The binder covers a patch of beta strands and adjoining loops on an AA1-like domain-containing protein from Aspergillaceae. This surface mixes exposed tyrosines with small polar side chains and a few aspartates, and the binder, an 88-residue miniprotein, lays its third and fourth helices across it. None of these binders has been made or assayed, so both structures and binding effects are predictions.

Target sequence, possibly one domain of the protein: MQFTITTVLSLLTASVAASPLQTREANQVTFALSNDQSGAYASVNFHADGTDQYLSSLFAGTSVAADGHVLASSAQLTAFPQTVVCTLKNNGVTIDTLTAQHTYVDLDAYAGSAYPINLDGGVINCWA

Starting binder: SIKRIIRDVLKKHGVSDSTIKRILDAVYEVVGNDDLAEDVEEKLELIKQAIQTLSSLLEHVDDFSVKTKIAIKYAMHALAKEYNRLNQ

Structure prediction before any mutation:
Amino acid sequence: MQFTITTVLSLLTASVAASPLQTREANQVTFALSNDQSGAYASVNFHADGTDQYLSSLFAGTSVAADGHVLASSAQLTAFPQTVVCTLKNNGVTIDTLTAQHTYVDLDAYAGSAYPINLDGGVINCWA
Amino acid sequence: SIKRIIRDVLKKHGVSDSTIKRILDAVYEVVGNDDLAEDVEEKLELIKQAIQTLSSLLEHVDDFSVKTKIAIKYAMHALAKEYNRLNQ
């Protein structure tokens, strides 16, 4: 019962995909953080309405924040309107701008490194 | 094809054949055979569904190794690149 509900909810949310029907108003974004050192991964949903979304609040209680700090080596948009623009900042410094054509950013210090950065001061702000 | 992109990335990262099959079976349950898509718009939607299925596996399946989780993430990235290629 619990297993069925959990699996179905994930797939039904995706399957409601049959549904452009929700108008994408849907101006919702799913944003994910990964820590490739630990294997932690979490995603969160929010509206692309131009408000600042604080990563410490969004990811609280998730595996990427398990040590009391938001630690990630990469970030990705996994669901988004085609017009989306997201600015990702850390401690007031713009890290990247994510769009439907640029949905992935490597956050580690070296290309090919899995070393995570601390995003406790991270903010994502999306418009669509 | 969606399955080929996913399989190629997972093999490149050293994921076992049994784990690859498990991941591909989950994706097929949602998207079916994308070679049957009638037009670009349908194929684009199937790619989005595949990405979301892989994301759901990362969030809900607890017994993947760190290596496998990294490989799934790179498969999602490869699918997003294919989406962008087709959507031009």

Each mutant is built on and compared with the current lead, initially the starting binder. Residues belong to the binder unless marked as the target's.

## Mutant 1: I51R

I51, on helix 3, rests against target T78. With I51R on the binder, predicted binding is up, and this becomes the current lead. The arginine hydrogen-bonds to target Q76, T103 and the L77 backbone, while binder K48 settles against target F80. In this background, a long hydrogen-bond donor seems to make better use of the polar patch.

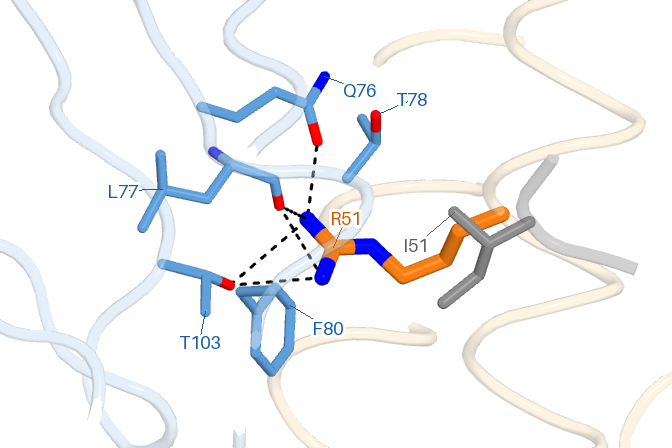
I51R near target Q76, L77, T78, F80 and T103, with the old side chain gray, the new one orange and target residues blue. Throughout, dashed lines are the polar contacts of just the one model drawn; the text follows the consensus of the predictions, so the two can differ.

## Mutant 2: E59D and I70R

E59 lies against target Y41 and hydrogen-bonds to the side chain and backbone of target S43. I70, on helix 4, touches target D36. The pair is worth a look, because it severely impairs predicted binding. No reliable complex emerges. Aspartate may be too short to reach the serine, but either mutation could be responsible.

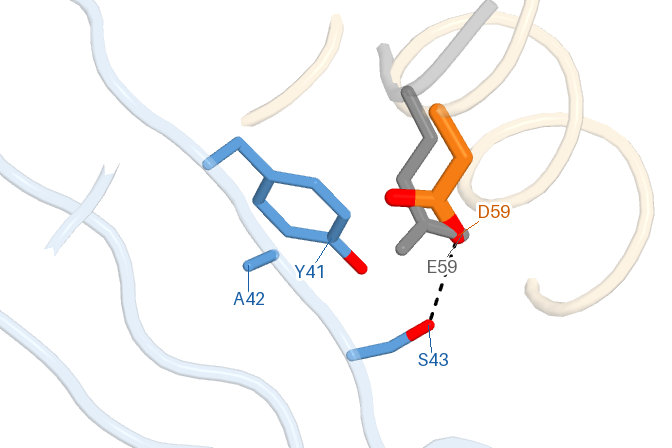
E59D beside target Y41, A42 and S43.

## Mutant 3: K69Y

K69, on helix 4, only grazes target G39. The K69Y variant is expected to lose much of its affinity. It cannot be placed on the target with confidence, perhaps because a rigid ring fits poorly where a flexible, charged chain approaches the strand.

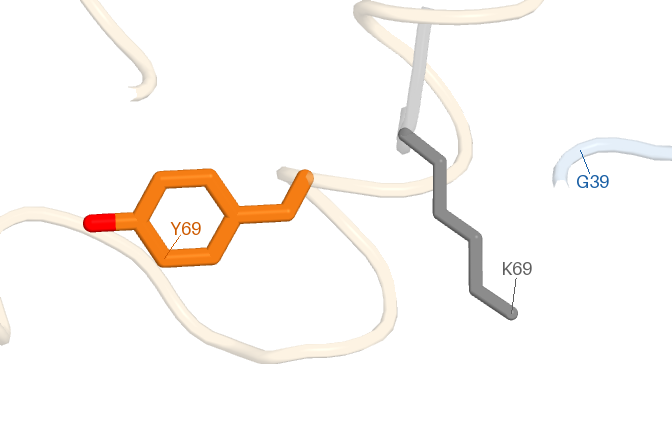
K69Y next to target G39.

## Mutant 4: Y74A

Y74, on helix 4, makes glancing contact with target D36. With Y74A, modelled binding is down against the current lead. Alanine holds no lasting contact, and E59 packs less closely against target S43, although K73 gains packing with target D36. The ring may help set how the helices sit.

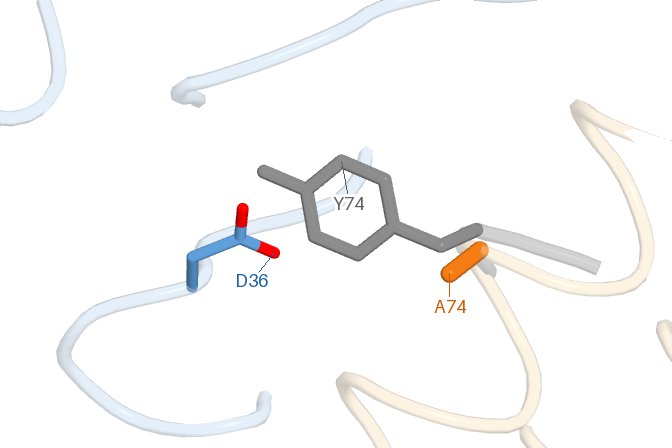
Y74A near target D36.

## Mutant 5: E59V

E59 links helix 3 to target Y41 and S43. E59V deserves attention because it sharply weakens predicted binding. There is no dependable pose to inspect, but valine's side chain cannot hydrogen-bond, so losing the bonds to target S43 is a likely cause.

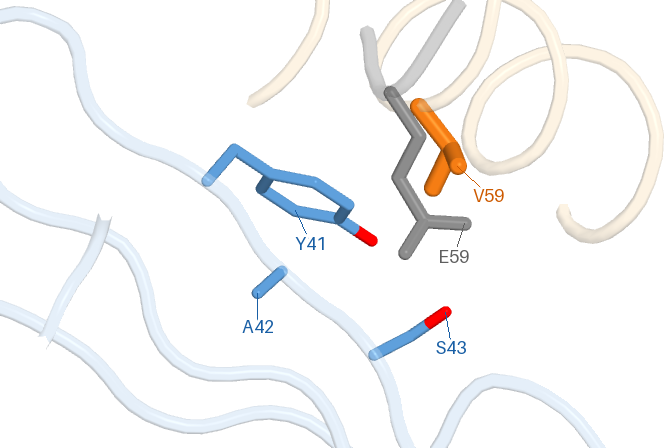
E59V facing target Y41, A42 and S43.

## Mutant 6: E59H and N87D

E59 hydrogen-bonds to target S43, and N87, at the end of helix 4, to target Q82. This variant is predicted to lose a great deal of affinity, and its placement is uncertain. The two effects cannot be separated, though the result fits a need for glutamate's reach and hydrogen-bond acceptors at 59.

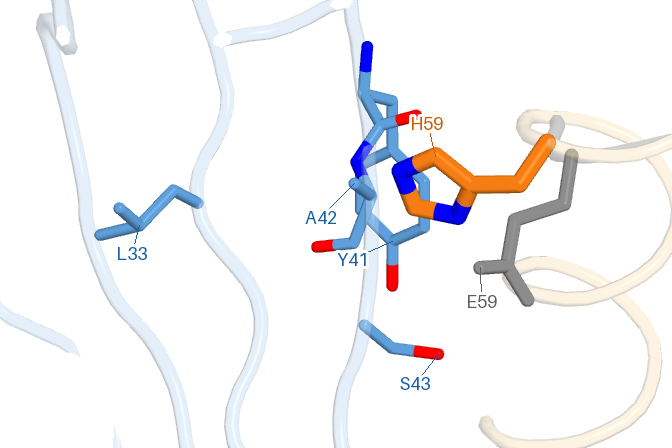
E59H overlaid on the earlier design's pose, near target L33, Y41, A42 and S43.

## Mutant 7: K69R and N84D

K69 brushes target G39, and N84, further along helix 4, leans on target Q101. With both mutations, predicted binding is far up, giving a new current lead. R69 packs against target G39 and hydrogen-bonds to its backbone, D84 stays on target Q101, and N87 gains a bond to the backbone of target A100. Arginine's bond is a plausible contributor, but neither mutation is tested alone.

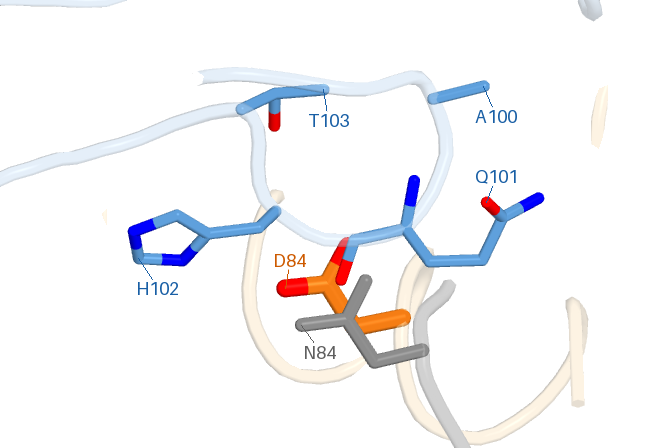
N84D beside target A100, Q101, H102 and T103.

## Mutant 8: E42T

E42, on helix 3, has no stable partner on the target. E42T is informative because it hardly moves predicted binding, and it is not kept. Threonine finds no partner either, which probably explains the tolerance, even though R69 loses its packing against target G39.

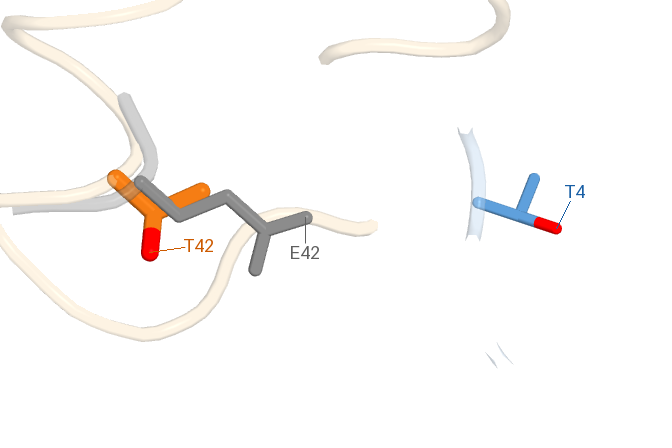
E42T with target T4.

## Mutant 9: L58N

L58, on helix 3, sits against target Y41. The L58N variant is expected to lose affinity heavily. Asparagine still touches the tyrosine, but R69 loosens against target G39 and K73 loses hold of target Y104. A polar amide is probably a poor substitute for leucine's hydrophobic cover over the ring.

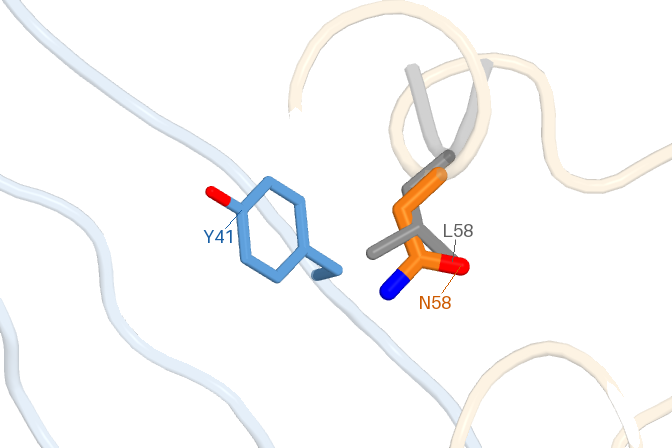
L58N against target Y41.

## Mutant 10: R69L

R69 touches target G39 and bonds to its backbone. With R69L, computed binding is far down. Leucine makes no persistent contact, I70 leaves target D36 and K73 leaves target Y104, despite some new contacts elsewhere. Together with K69Y, this suggests that position 69 needs a long, positively charged donor.

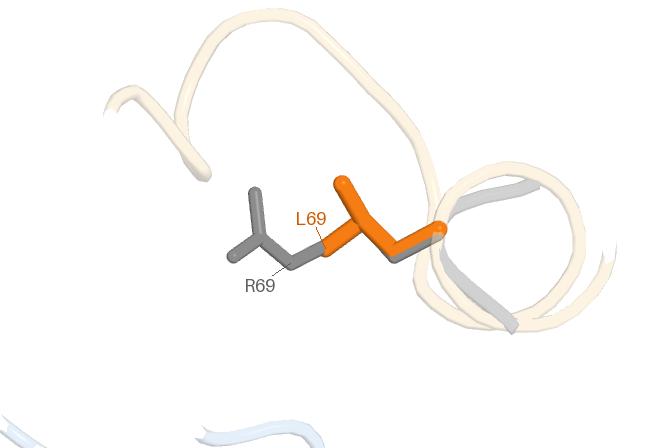
R69L, with the old binder overlaid on the new pose and no target residue close enough to draw.

## Mutant 11: Q49H

Q49, on helix 3, does not consistently touch the target. Q49H is worth noting because it leaves predicted binding about level, so the current lead stands. Y83 picks up contact with target T103, but the histidine stays unengaged, suggesting a peripheral position.

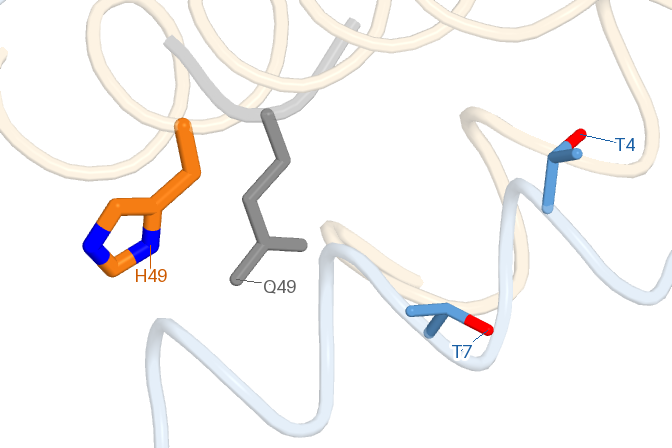
Q49H with target T4 and T7.

## Mutant 12: A80T

A80, on helix 4, just reaches target T103 and Y104. The A80T variant is predicted to suffer a large loss of affinity, with no trustworthy bound arrangement. The helix may pass too close to the target here to admit a branched side chain.

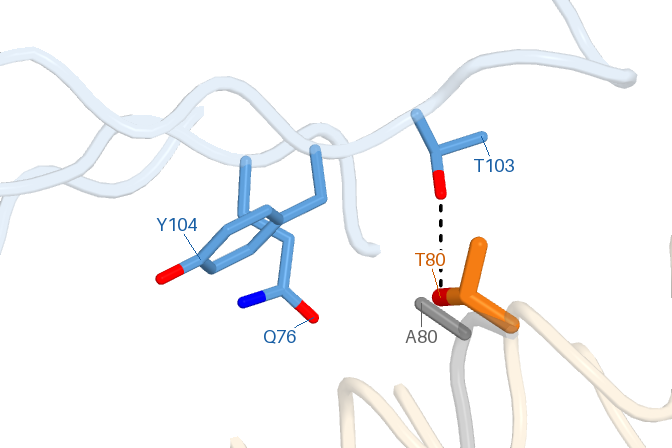
A80T near target Q76, T103 and Y104.

## Mutant 13: H77F

H77, on helix 4, lies against target Y104. With H77F, modelled binding is steeply down, and the complex is poorly defined. An aromatic ring alone is apparently insufficient, and this position may need polar nitrogens too.

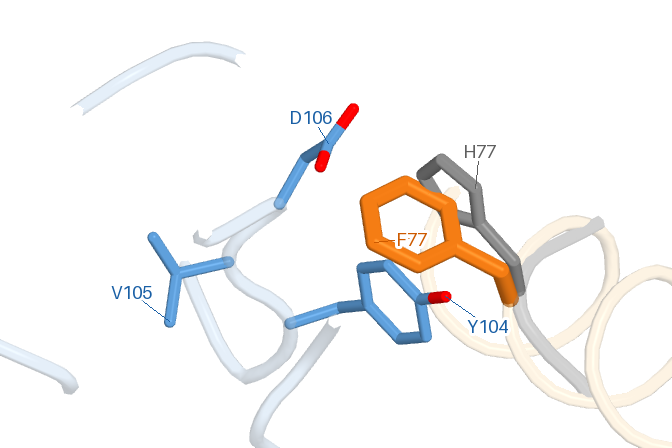
H77F overlaid on the earlier design's pose, beside target Y104, V105 and D106.

## Mutant 14: H77R

H77 again starts out against target Y104. H77R is worth a look, because it improves predicted binding, and it joins the current lead. Arginine keeps the tyrosine contact and adds a salt bridge to target D106, the likely source of the gain. Q52 also meets target T78, while Y83 and D84 close onto target T103.

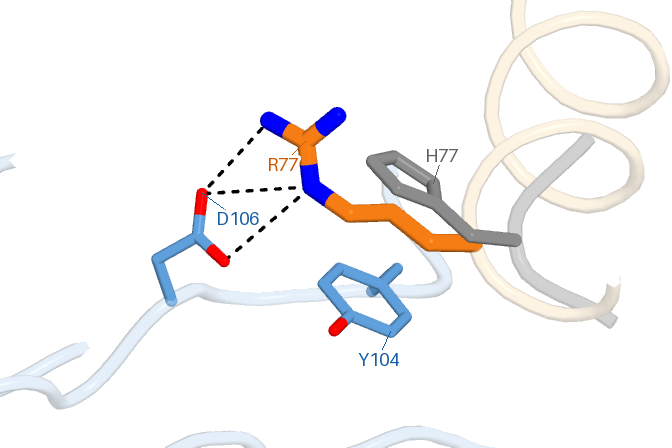
H77R with target Y104 and D106.

## Mutant 15: K73I

K73, on helix 4, forms a salt bridge with target D36, hydrogen-bonds to target S74 and Y104, and touches target S34. The K73I variant is expected to roughly keep the current lead's affinity, and is not adopted. Isoleucine rests on target S34 and G39, and I70 reaches target Q37. New packing may offset the lost polar bonds, which come with a cost in stripping water from lysine.

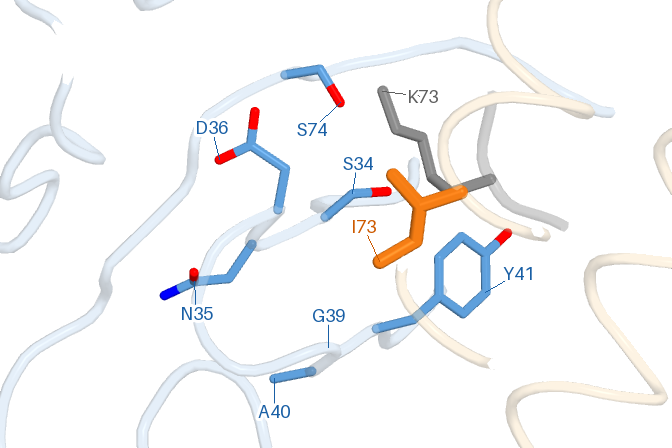
K73I among target S34, D36, G39, Y41 and S74.

## Mutant 16: Y74F and A80Q

Y74 now rests on target D36, and A80 on target Y104. With both mutations, predicted binding is far down, and no convincing pose remains. Crowding at 80 would agree with A80T, but the missing hydroxyl at 74 may also matter.

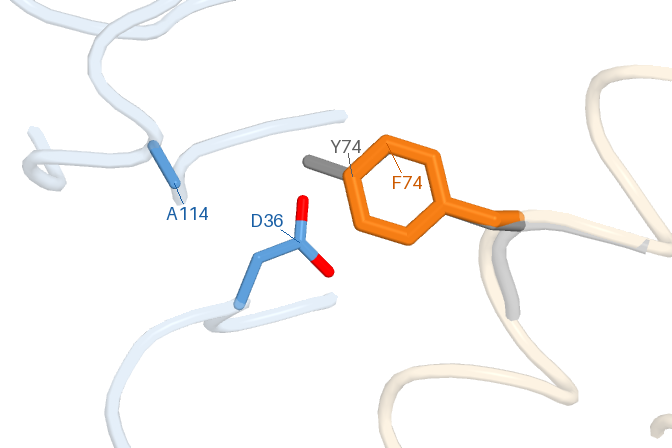
Y74F overlaid on the earlier design's pose, near target D36 and A114.

## Mutant 17: R51I

R51 hydrogen-bonds to target Q76, T103 and the L77 backbone. The reversion R51I is instructive because it scarcely shifts predicted binding, and the current lead keeps arginine. Isoleucine returns to target T78, and the M76 backbone bonds to target Q76. Arginine's earlier advantage may depend on the rest of the interface, though the contacts don't settle why.

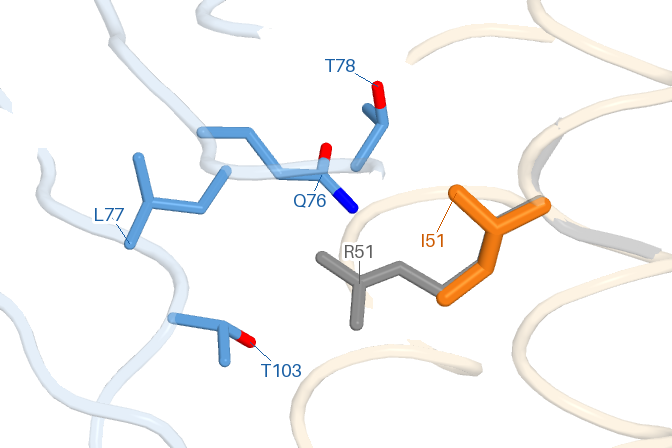
R51I near target Q76, L77, T78 and T103.

## Mutant 18: D84E and Q88I

D84 lies along the target's Q101 to T103 loop, hydrogen-bonding to that threonine, and the terminal Q88 skims target Q101. This variant is predicted to keep about the same affinity, and is not carried forward. I88 has no regular contact and R77 loses its salt bridge. E84 retains the bond to the target T103 backbone, which may help hold the loop.

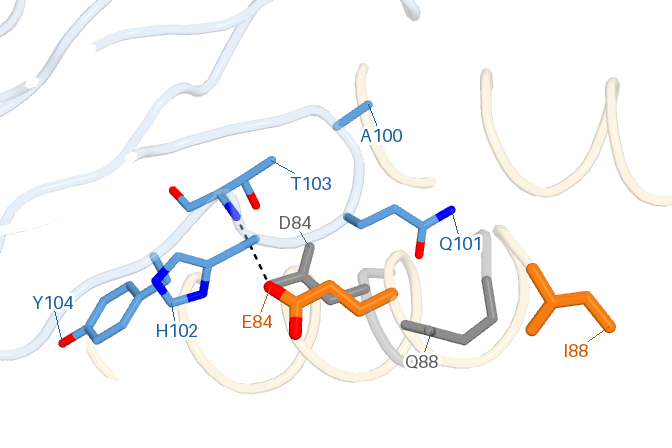
D84E and Q88I beside target A100 through Y104.

## What the predictions favor

The best design overall is mutant 14, carrying I51R, K69R, H77R and N84D. Its interface is confidently modelled, and its predicted binding is far better than the start's.

Final binder: SIKRIIRDVLKKHGVSDSTIKRILDAVYEVVGNDDLAEDVEEKLELIKQARQTLSSLLEHVDDFSVKTRIAIKYAMRALAKEYDRLNQ

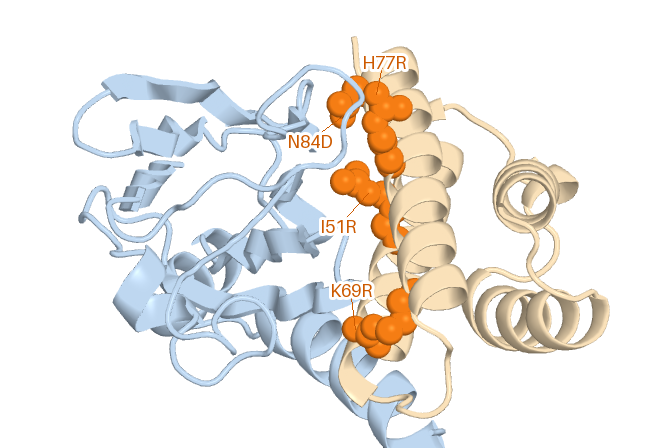
The final complex, with the target pale blue, the binder pale orange and side chains that differ from the start as orange spheres.

On helix 3, the predictions favor hydrophobic leucine at 58 against target Y41 and glutamate at 59 to bond with target S43. Arginine at 51 helps in one background and is dispensable in another.

On helix 4, they favor a long cationic donor at 69 for the target G39 backbone, tyrosine over alanine at 74, and arginine at 77 to span target Y104 and D106. Position 80 is best kept small, either acidic residue appears acceptable at 84, and 73 takes lysine or isoleucine.

The peripheral mutations at 42 and 49 make little predicted difference. The things to avoid are a small polar residue at 58, replacing glutamate at 59, hydrophobic substitutions at 69 or 77, and extra bulk at 80.